The surface this nanobody covers on CsgB, the minor curli subunit of Escherichia coli, is mostly a sheet of side-by-side strands. It displays hydrophobic side chains and an exposed tyrosine, with a pair of acidic residues to one side.

Target sequence: ADRNRSHWSTSKTPSYTKSVSWQHHQSSFNQAAIIGQAGTNNSAQLRQGGSKLLAVVAQEGSSNRAKIDQTGDYNLAYIDQAGSANDASISQGAYGNTAMIIQKDSGNKANITQYGTQKTAIVVQRQSQMAIRVTQR

Starting nanobody: DVQLVESGGGLVQPGGSLRLSCAASESSLSIFPMAWYRQGPGEQRELVAVITSRGISYYADSVKGRFTISRDNAKNMVYLLMSNLRPEDTAVYYCNRGFNGPWGQGTQVTVSS

A model of the two together, with the target as the first chain:
């Protein structure tokens, strides 16, 4: 009956902005998953397994794809996509990590993976067709 | 490092309004999401409102429709306009950059008749 860990906040319907939701984990102190979408065919998947996790996805435009997978504690993830066909993925474990991906224009791709503790990674892509993968141990 | 200073709190009657300000020094806020949190007596700090770098706002259900978060990147400022205040809004209010920055001292809001 305490199954918050297995649930995903997902998905996107093809043409409209959805309200944000708050997710409270039984052993959590403050935990939130916020998805805001405007435009068409934007997709967001969020998974949180742990405590004191904050995930925010803001998508505007078309066909943007975002994925946040958080485990551990005190991890913060932010994806902000404004454009088309941008692809962002954040995976965080351990604790105290901060990851941000901000993408404008089209076709940008960014992947942040944080295995260590208290790591910070910020990716800002303001042109088209930029790609980067950041791994922090 | 960024330093954030909250101001604008005070004592107000139920139904009243206050505008909180968050000023940053040293670093620009413009690419970061910004948030207001609050911590009431004996409670854990809770997220109240978020504004993205592009100015899109999200609110906790308890304040939706009554509070408005905004930002002025040119002035390096973030605001929280609080309307129709209730006793349960009594708390120390904190702003934060990127959801994991250092916390300032906050600004006290007290709603009491």
């Amino acid at each position: 009956a305490d199954r918050n860990r297995s649930h995903w906040s997902t998905s996107k319907t093809p043409s409209y902005t959805k309200s944000v939701s708050w997710q409270h984990h039984q052993s959590s102190f403050n935990q939130a998953a916020i998805i805001g979408q405007a435009g068409t065919n934007n997709s967001a998947q969020l998974r949180q397994g742990g405590s004191k996790l904050l995930a925010v996805v803001a998508q505007e435009g078309s066909s943007n794809r975002a994925k946040i997978d958080q485990t551990g504690d005190y991890n913060l993830a932010y994806i902000d996509q404004a454009g088309s066909a941008n692809d962002a993925s954040i995976s965080q474990g351990a604790y105290g990590n901060t990851a941000m991906i901000i993408q404008k224009d089209s076709g940008n791709k960014a992947n942040i993976t944080q295995y260590g503790t208290q790591k910070t990674a910020i990716v800002v892509q303001r042109q088209s067709q930029m790609a980067i993968r950041v791994t922090q141990r | 490092d960024v330093q954030l200073v909250e101001s604008g709190g005070g004592l107000v009657q139920p139904g009243g309004s206050l505008r909180l300000s968050c000023a940053a020094s040293e670093s620009s806020l413009s690419i970061f999401p910004m948030a207001w949190y609050r911590q009431g007596p004996g409670e854990q700090r809770e997220l109240v409102a978020v504004i993205t770098s592009r100015g899109i706002s999200y609110y906790a259900d308890s304040v939706k429709g009554r509070f408005t978060i905004s930002r002025d990147n040119a002035k390096n400022m973030v605001y929280l306009l609080m309307s129709n205040l209730r006793p349960e809004d009594t708390a120390v209010y904190y702003c934060n950059r990127g959801f994991n920055g250092p916390w300032g001292q906050g600004t006290q809001v007290t709603v009491s008749s």

Numbering is sequential along each chain and follows no antibody scheme. All structures and effects described here are computed predictions of the interface, not measurements. Each candidate adds two swaps to the baseline, the best design up to that point.

## Positions 52 and 53

What happens with histidine in place of the binder's Thr52 and isoleucine in place of Ser53? In this second binding loop, CDR2, the threonine rests against target Tyr78, and the serine hydrogen-bonds to target Tyr78 and Asp80.

Predicted affinity decreases sharply. The binder shifts, His52 meets target Trp22 and Val56, and Ile53 only grazes the serine's former partners. Lost hydrogen bonds and added bulk are both plausible causes.

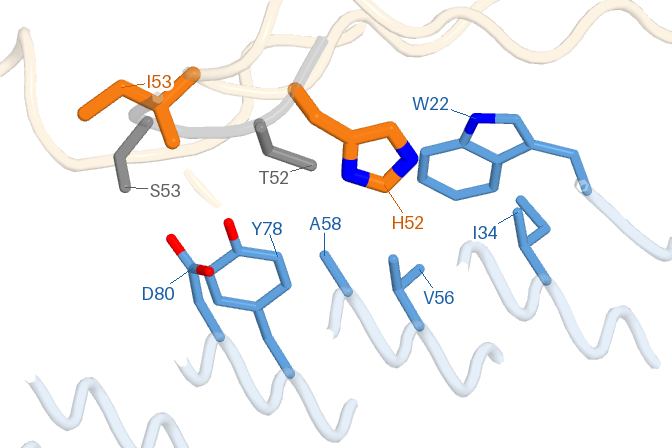
His52 and Ile53 (orange) replace threonine and serine (gray), with target residues including Trp22, Val56, Tyr78 and Asp80 in blue. Dashes in these pictures mark polar contacts in a single prediction; a bond that most other predictions lack is treated as absent in the text.

## Positions 54 and 58

How does the binder fare with glutamine in place of Arg54 and phenylalanine in place of Tyr58? The arginine forms salt bridges with target Glu60 and Asp80, while the tyrosine lies against target Ile34.

This candidate is predicted to bind better and becomes the baseline. In a shifted pose, Gln54 hydrogen-bonds to target Asp80, and Phe58 spreads across target Val20, Ile34, Gly36 and Ala58. A ring without a hydroxyl may suit that nonpolar patch, though the two swaps cannot be credited separately.

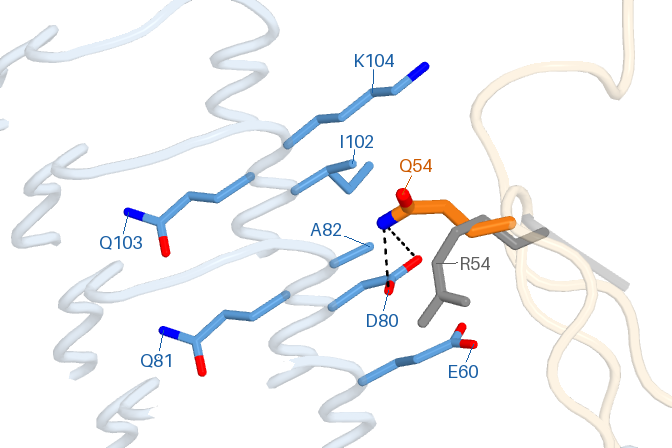
Glutamine replaces Arg54 near target Glu60, Asp80 and Ala82.

## Positions 33 and 57

What follows from threonine in place of both Pro33 and Ser57? The binder's proline, in CDR1, sits against target Tyr78 and Met100, while the serine has no lasting contact.

The pair is predicted to be very harmful. The model cannot place the binder reliably, so new contacts cannot be read. Proline's rigid ring may help shape the loop as well as cover the target.

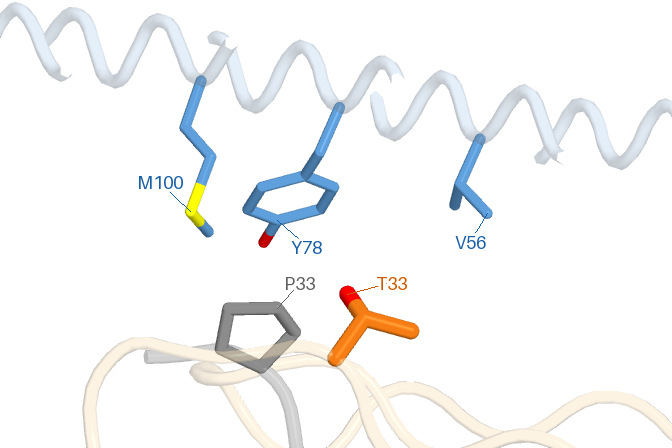
Threonine replaces Pro33 beside target Val56, Tyr78 and Met100.

## Positions 59 and 99

What about phenylalanine in place of the binder's Tyr59 and glycine in place of Phe99? Tyr59 has no stable partner, and Phe99, in CDR3, covers target Leu54, Val56, Leu76 and Tyr78.

Predicted affinity decreases. The pose moves, and neither new residue holds a contact. Glycine has no side chain to cover that hydrophobic patch, which likely explains the loss.

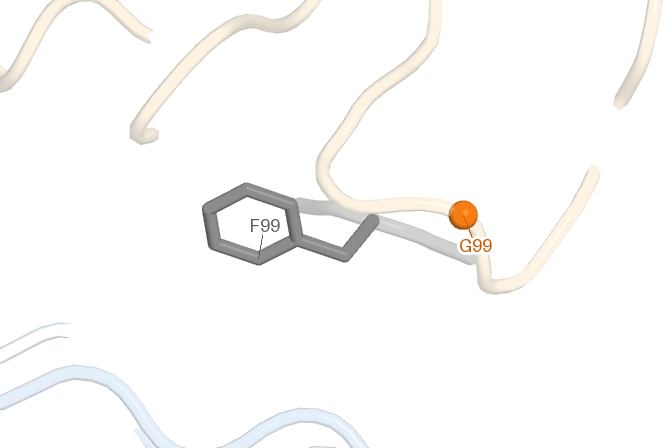
Glycine replaces Phe99, with the old binder overlaid on the new pose and no target residue near enough to draw.

## Positions 33 and 99

What do leucine in place of Pro33 and glutamate in place of Phe99 do? Both original binder residues touch target Tyr78, with the proline also meeting target Met100 and the phenylalanine target Leu54, Val56 and Leu76.

The candidate is predicted to bind worse. After a shift in pose, Leu33 contacts target Val56 and Tyr78, while Glu99 touches only target Thr98. A carboxylate is probably a poor substitute for a ring among leucines and valine.

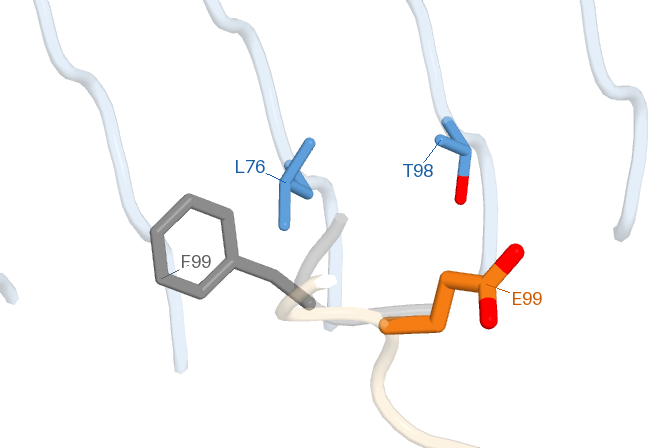
Glutamate replaces Phe99 near target Leu76 and Thr98, with the old binder overlaid on the new pose.

## Positions 32 and 59

How does the binder respond to tryptophan in place of Phe32 and phenylalanine in place of Tyr59? Phe32 leans on target Ile122, and Tyr59 has no regular contact.

The swaps are predicted to be harmless but bring no real gain, so the baseline stays. Trp32 reaches target Met100 as well as Ile122, and Phe59 brushes target Trp22. Extra contact evidently need not improve a design.

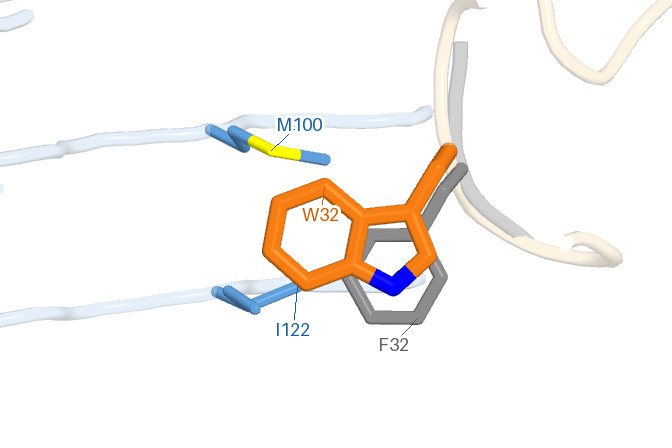
Tryptophan replaces Phe32 beside target Met100 and Ile122.

## Positions 58 and 59

What if the binder has histidine in place of Phe58, along with phenylalanine in place of Tyr59? Phe58 covers target Val20, Ile34, Gly36 and Ala58, while Tyr59 lacks a steady partner.

Binding is predicted to be worse. His58 leaves that patch for target Trp22, and Phe59 makes no lasting contact. Since Phe59 was tolerated in the previous candidate, the smaller, more polar histidine is the likelier cause.

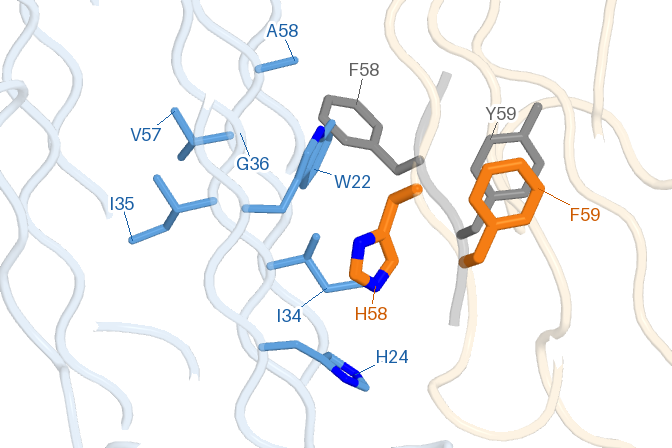
Histidine and phenylalanine replace Phe58 and Tyr59 near target Trp22, Ile34, Gly36 and Ala58.

## Positions 32 and 55

What comes of tyrosine in place of the binder's Phe32 and aspartate in place of Gly55? The phenylalanine touches target Ile122, and the glycine has no consistent contact.

Predicted affinity increases, and both swaps enter the baseline. Tyr32 settles against target Met100, while Asp55 just reaches target Lys18. A weak charge attraction might help, but these modest changes do not clearly explain the gain.

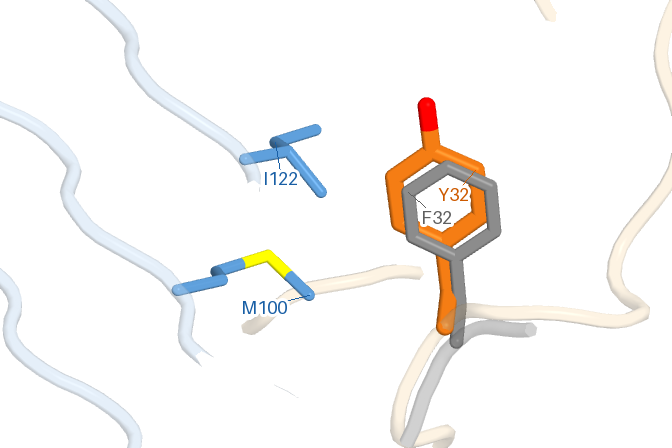
Tyrosine replaces Phe32 beside target Met100 and Ile122.

## Positions 33 and 58

Where do glycine in place of Pro33 and arginine in place of Phe58 lead? The binder's proline contacts target Tyr78 and Met100, and its phenylalanine now meets target Val20, Gly36 and Ala58.

Predicted affinity decreases steeply, and no trustworthy pose emerges. Glycine may loosen CDR1, while arginine brings a charge to a nonpolar patch. Either could be responsible.

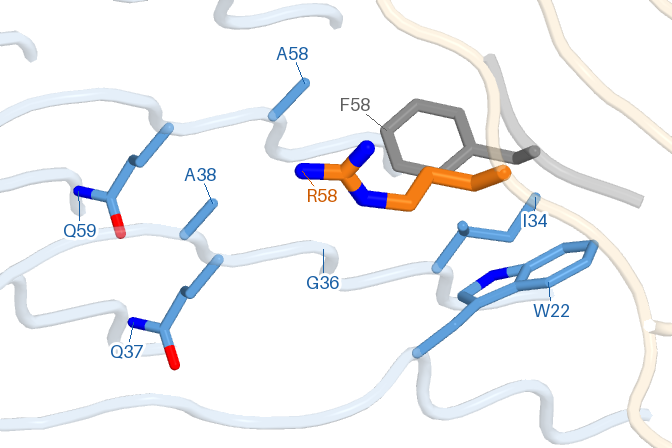
Arginine replaces Phe58 near target Trp22, Ile34, Gly36 and Ala58.

## Positions 54 and 99

What is the effect of arginine in place of the binder's Gln54 and tryptophan in place of Phe99? The glutamine hydrogen-bonds to target Asp80 and the backbone of target Gln103. The phenylalanine covers target Leu54, Val56 and Leu76.

Together they are predicted to be helpful, making this the new baseline. The pose shifts, and Arg54 regains its salt bridges to target Glu60 and Asp80. Trp99 lies against target Asn30, Lys52, Leu53 and Tyr74 and hydrogen-bonds to the Asn30 backbone. The binder's framework residue Gln44 also bonds to target Asn30. Charge pairing and a larger ring able to donate a hydrogen bond may both contribute.

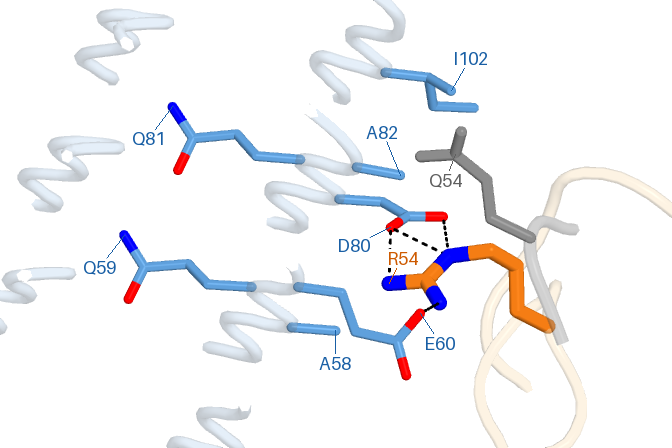
Arginine replaces Gln54 near target Glu60, Asp80 and Ala82.

## Positions 28 and 100

How do leucine in place of Ser28 and arginine in place of Asn100 affect the binder? The serine has no stable contact, and the asparagine hydrogen-bonds to the backbone of target Gly96.

Predicted affinity is essentially unchanged, and the baseline stands. Leu28 finds no partner, while Arg100 keeps the backbone bond and also touches target Gln118. Preserving that bond may be why such a different side chain is tolerated.

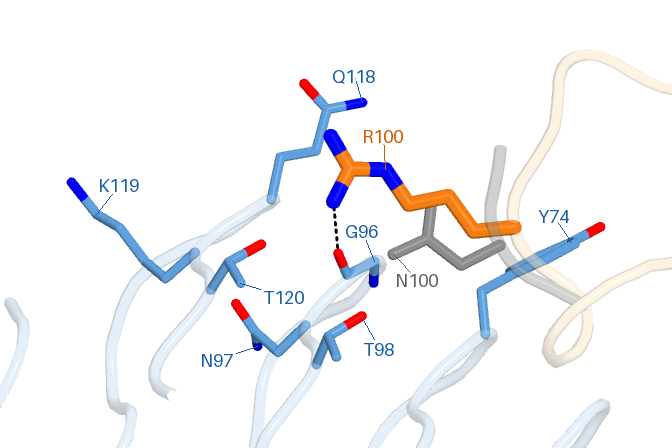
Arginine replaces Asn100 near target Gly96, Thr98 and Gln118.

## Positions 99 and 100

What results from phenylalanine in place of the binder's Trp99 and leucine in place of Asn100? The tryptophan contacts target Asn30, Lys52, Leu53 and Tyr74, bonding to the Asn30 backbone, and the asparagine bonds to target Gly96.

The candidate is predicted to bind far worse. Phe99 returns to target Leu54, Val56 and Leu76, and Leu100 touches target Thr98. Neither side chain can hydrogen-bond, and the loss of both backbone links, along with the bond from binder Gln44, probably matters.

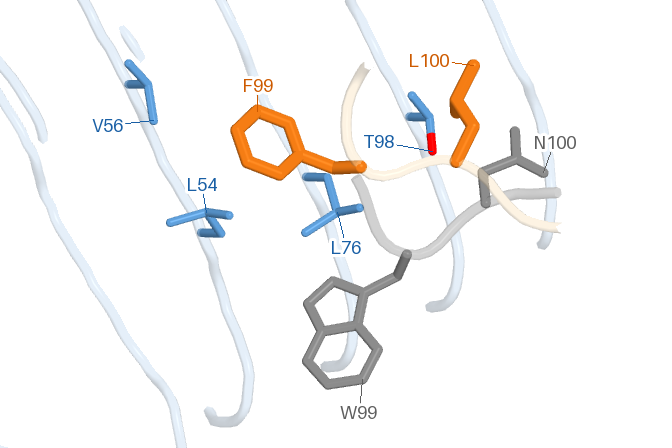
Phenylalanine and leucine replace Trp99 and Asn100 near target Leu54, Val56, Leu76 and Thr98, with the old binder overlaid on the new pose.

## Positions 54 and 59

And with aspartate in place of both Arg54 and Tyr59? The binder's arginine pairs with target Glu60 and Asp80, and its tyrosine skims target Trp22.

These swaps are predicted to be harmful. Asp54 sits close to target Asp80, likely exchanging attraction for repulsion, and Asp59 has no steady partner.

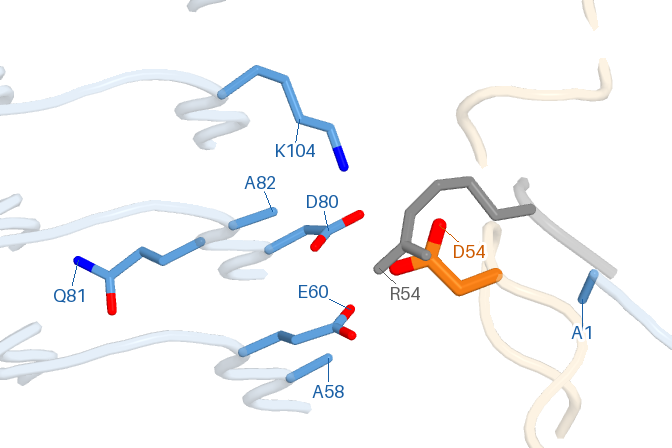
Aspartate replaces Arg54 near target Glu60, Asp80 and Lys104.

## Positions 98 and 100

What does leucine do in place of both Gly98 and Asn100? The binder's glycine lightly touches target Leu54, and its asparagine bonds to the backbone of target Gly96.

A large decrease in affinity is predicted. Leu98 meets target Leu54 and Leu76, and Leu100 meets target Thr98, but the Gly96 bond disappears, as do contacts from binder Ile31, Gln44 and Val50. The new hydrophobic contacts seem unable to repay those losses.

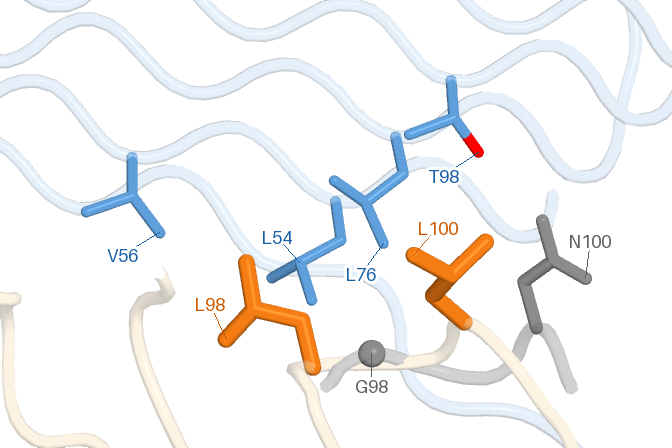
Leucines replace Gly98 and Asn100 near target Leu54, Val56, Leu76 and Thr98, with the old binder overlaid on the new pose.

## Positions 54 and 97

How would proline in place of Arg54 and methionine in place of Arg97 fare? The first binder arginine bridges to target Glu60 and Asp80, and the second grazes target Leu76.

Binding is predicted to be much worse. Met97 still only grazes target Leu76, while Pro54 holds no contact. The pose shifts, and binder Ser53 loses a hydrogen bond to target Tyr78. Besides removing the salt bridges, proline may distort CDR2.

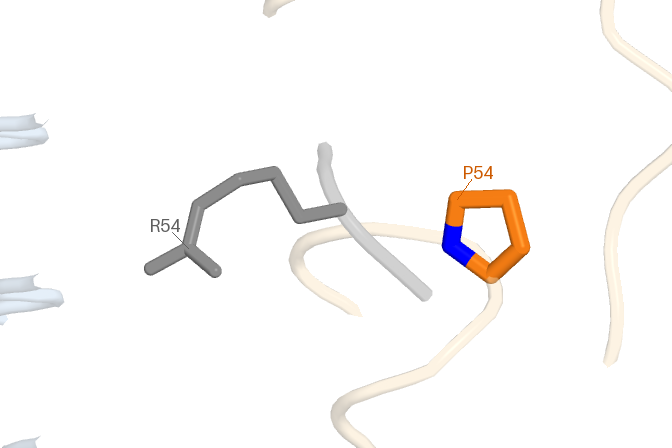
Proline replaces Arg54, with the old binder overlaid on the new pose and no target residue in drawing range.

## Positions 56 and 100

What changes with valine in place of the binder's Ile56 and threonine in place of Asn100? The isoleucine makes marginal contact with target Ala58, and the asparagine bonds to the backbone of target Gly96.

Predicted affinity decreases. Val56 has no stable contact. Thr100 touches target Asn75 and Gly96 but hydrogen-bonds to target Thr98 instead, and binder Gln44 loses its bond to target Asn30. This suggests that the particular bonding partner matters.

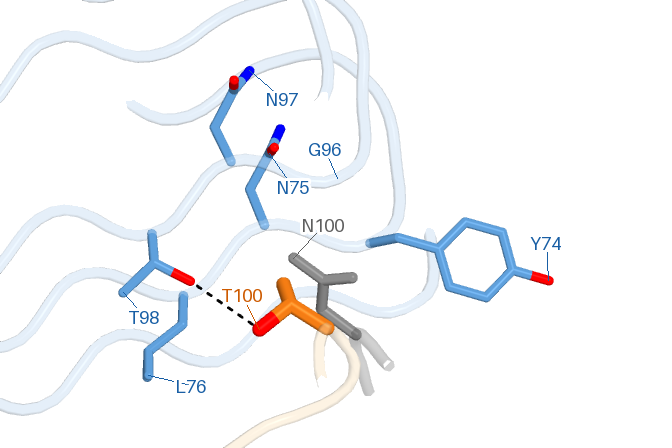
Threonine replaces Asn100 near target Asn75, Gly96 and Thr98.

## Positions 53 and 58

What happens with arginine in place of Ser53 and valine in place of Phe58? The binder's serine hydrogen-bonds to target Tyr78 and Asp80, and its phenylalanine spans target Val20, Ile34 and Gly36.

The combination is predicted to be very harmful. In a shifted pose, Arg53 forms a salt bridge with target Asp80 but approaches the positive charges of target Lys104 and Arg126. Val58 retains only target Ile34. Repulsion and reduced coverage probably outweigh the new bridge.

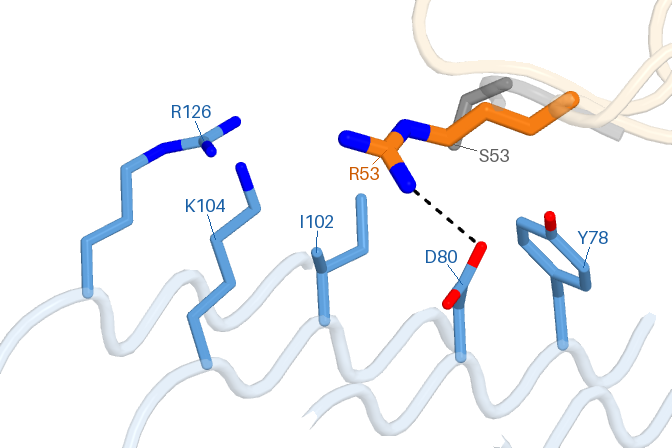
Arginine replaces Ser53 among target Tyr78, Asp80, Lys104 and Arg126.

## Positions 58 and 98

How does the binder do with lysine in place of Phe58 and arginine in place of Gly98? The ring covers target Val20, Ile34 and Gly36, and the glycine brushes target Leu54.

It is predicted to bind far worse. Lys58 lies against target Trp22 and Ile34, Arg98 only skims target Leu76, Thr98 and Thr120, and binder Ile31, Gln44 and Arg54 lose contacts. Both charges land near largely nonpolar surface, which likely suits neither.

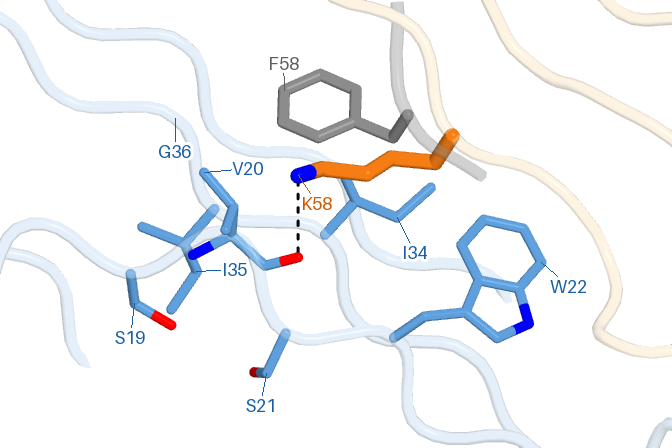
Lysine replaces Phe58 near target Val20, Trp22, Ile34 and Gly36.

## What this surface asks of a binder

The best design carries Tyr32, Asp55, Phe58 and Trp99, with its original Arg54 restored. It is predicted to bind far better than the starting nanobody, with a confidently modelled interface.

Final nanobody: DVQLVESGGGLVQPGGSLRLSCAASESSLSIYPMAWYRQGPGEQRELVAVITSRDISFYADSVKGRFTISRDNAKNMVYLLMSNLRPEDTAVYYCNRGWNGPWGQGTQVTVSS

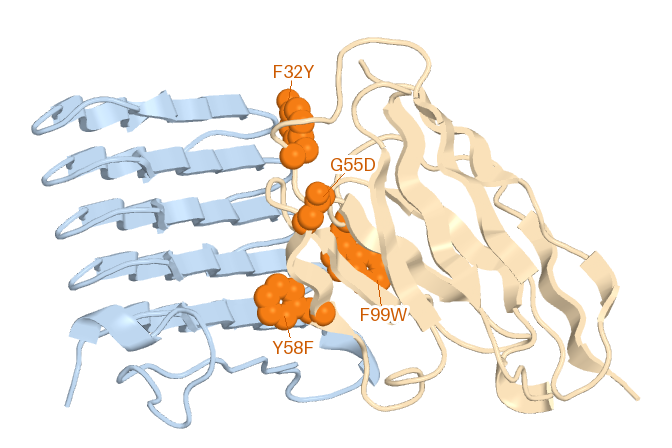
The final complex shows the target in pale blue, the binder in pale orange and the side chains that differ from the start as orange spheres.

The predictions favor aromatic rings at three binder positions: tyrosine at 32 against target Met100 and Ile122, phenylalanine at 58 over target Val20, Ile34 and Gly36, and tryptophan at 99 by target Asn30 and Tyr74. Between them, they favor keeping the compact Pro33, Thr52 and Ser53 around target Tyr78.

Polar binder residues do best with specific partners. Position 54 suits arginine or glutamine engaging target Asp80, and position 100 suits asparagine or arginine bonding to the backbone of target Gly96.

Because the swaps come in pairs, individual effects remain inferences. Still, the predictions argue against replacing Pro33, enlarging Ser53 or Gly98, putting aspartate or proline at 54, using small or charged residues at 58 or 99, and giving up the backbone hydrogen bond at 100.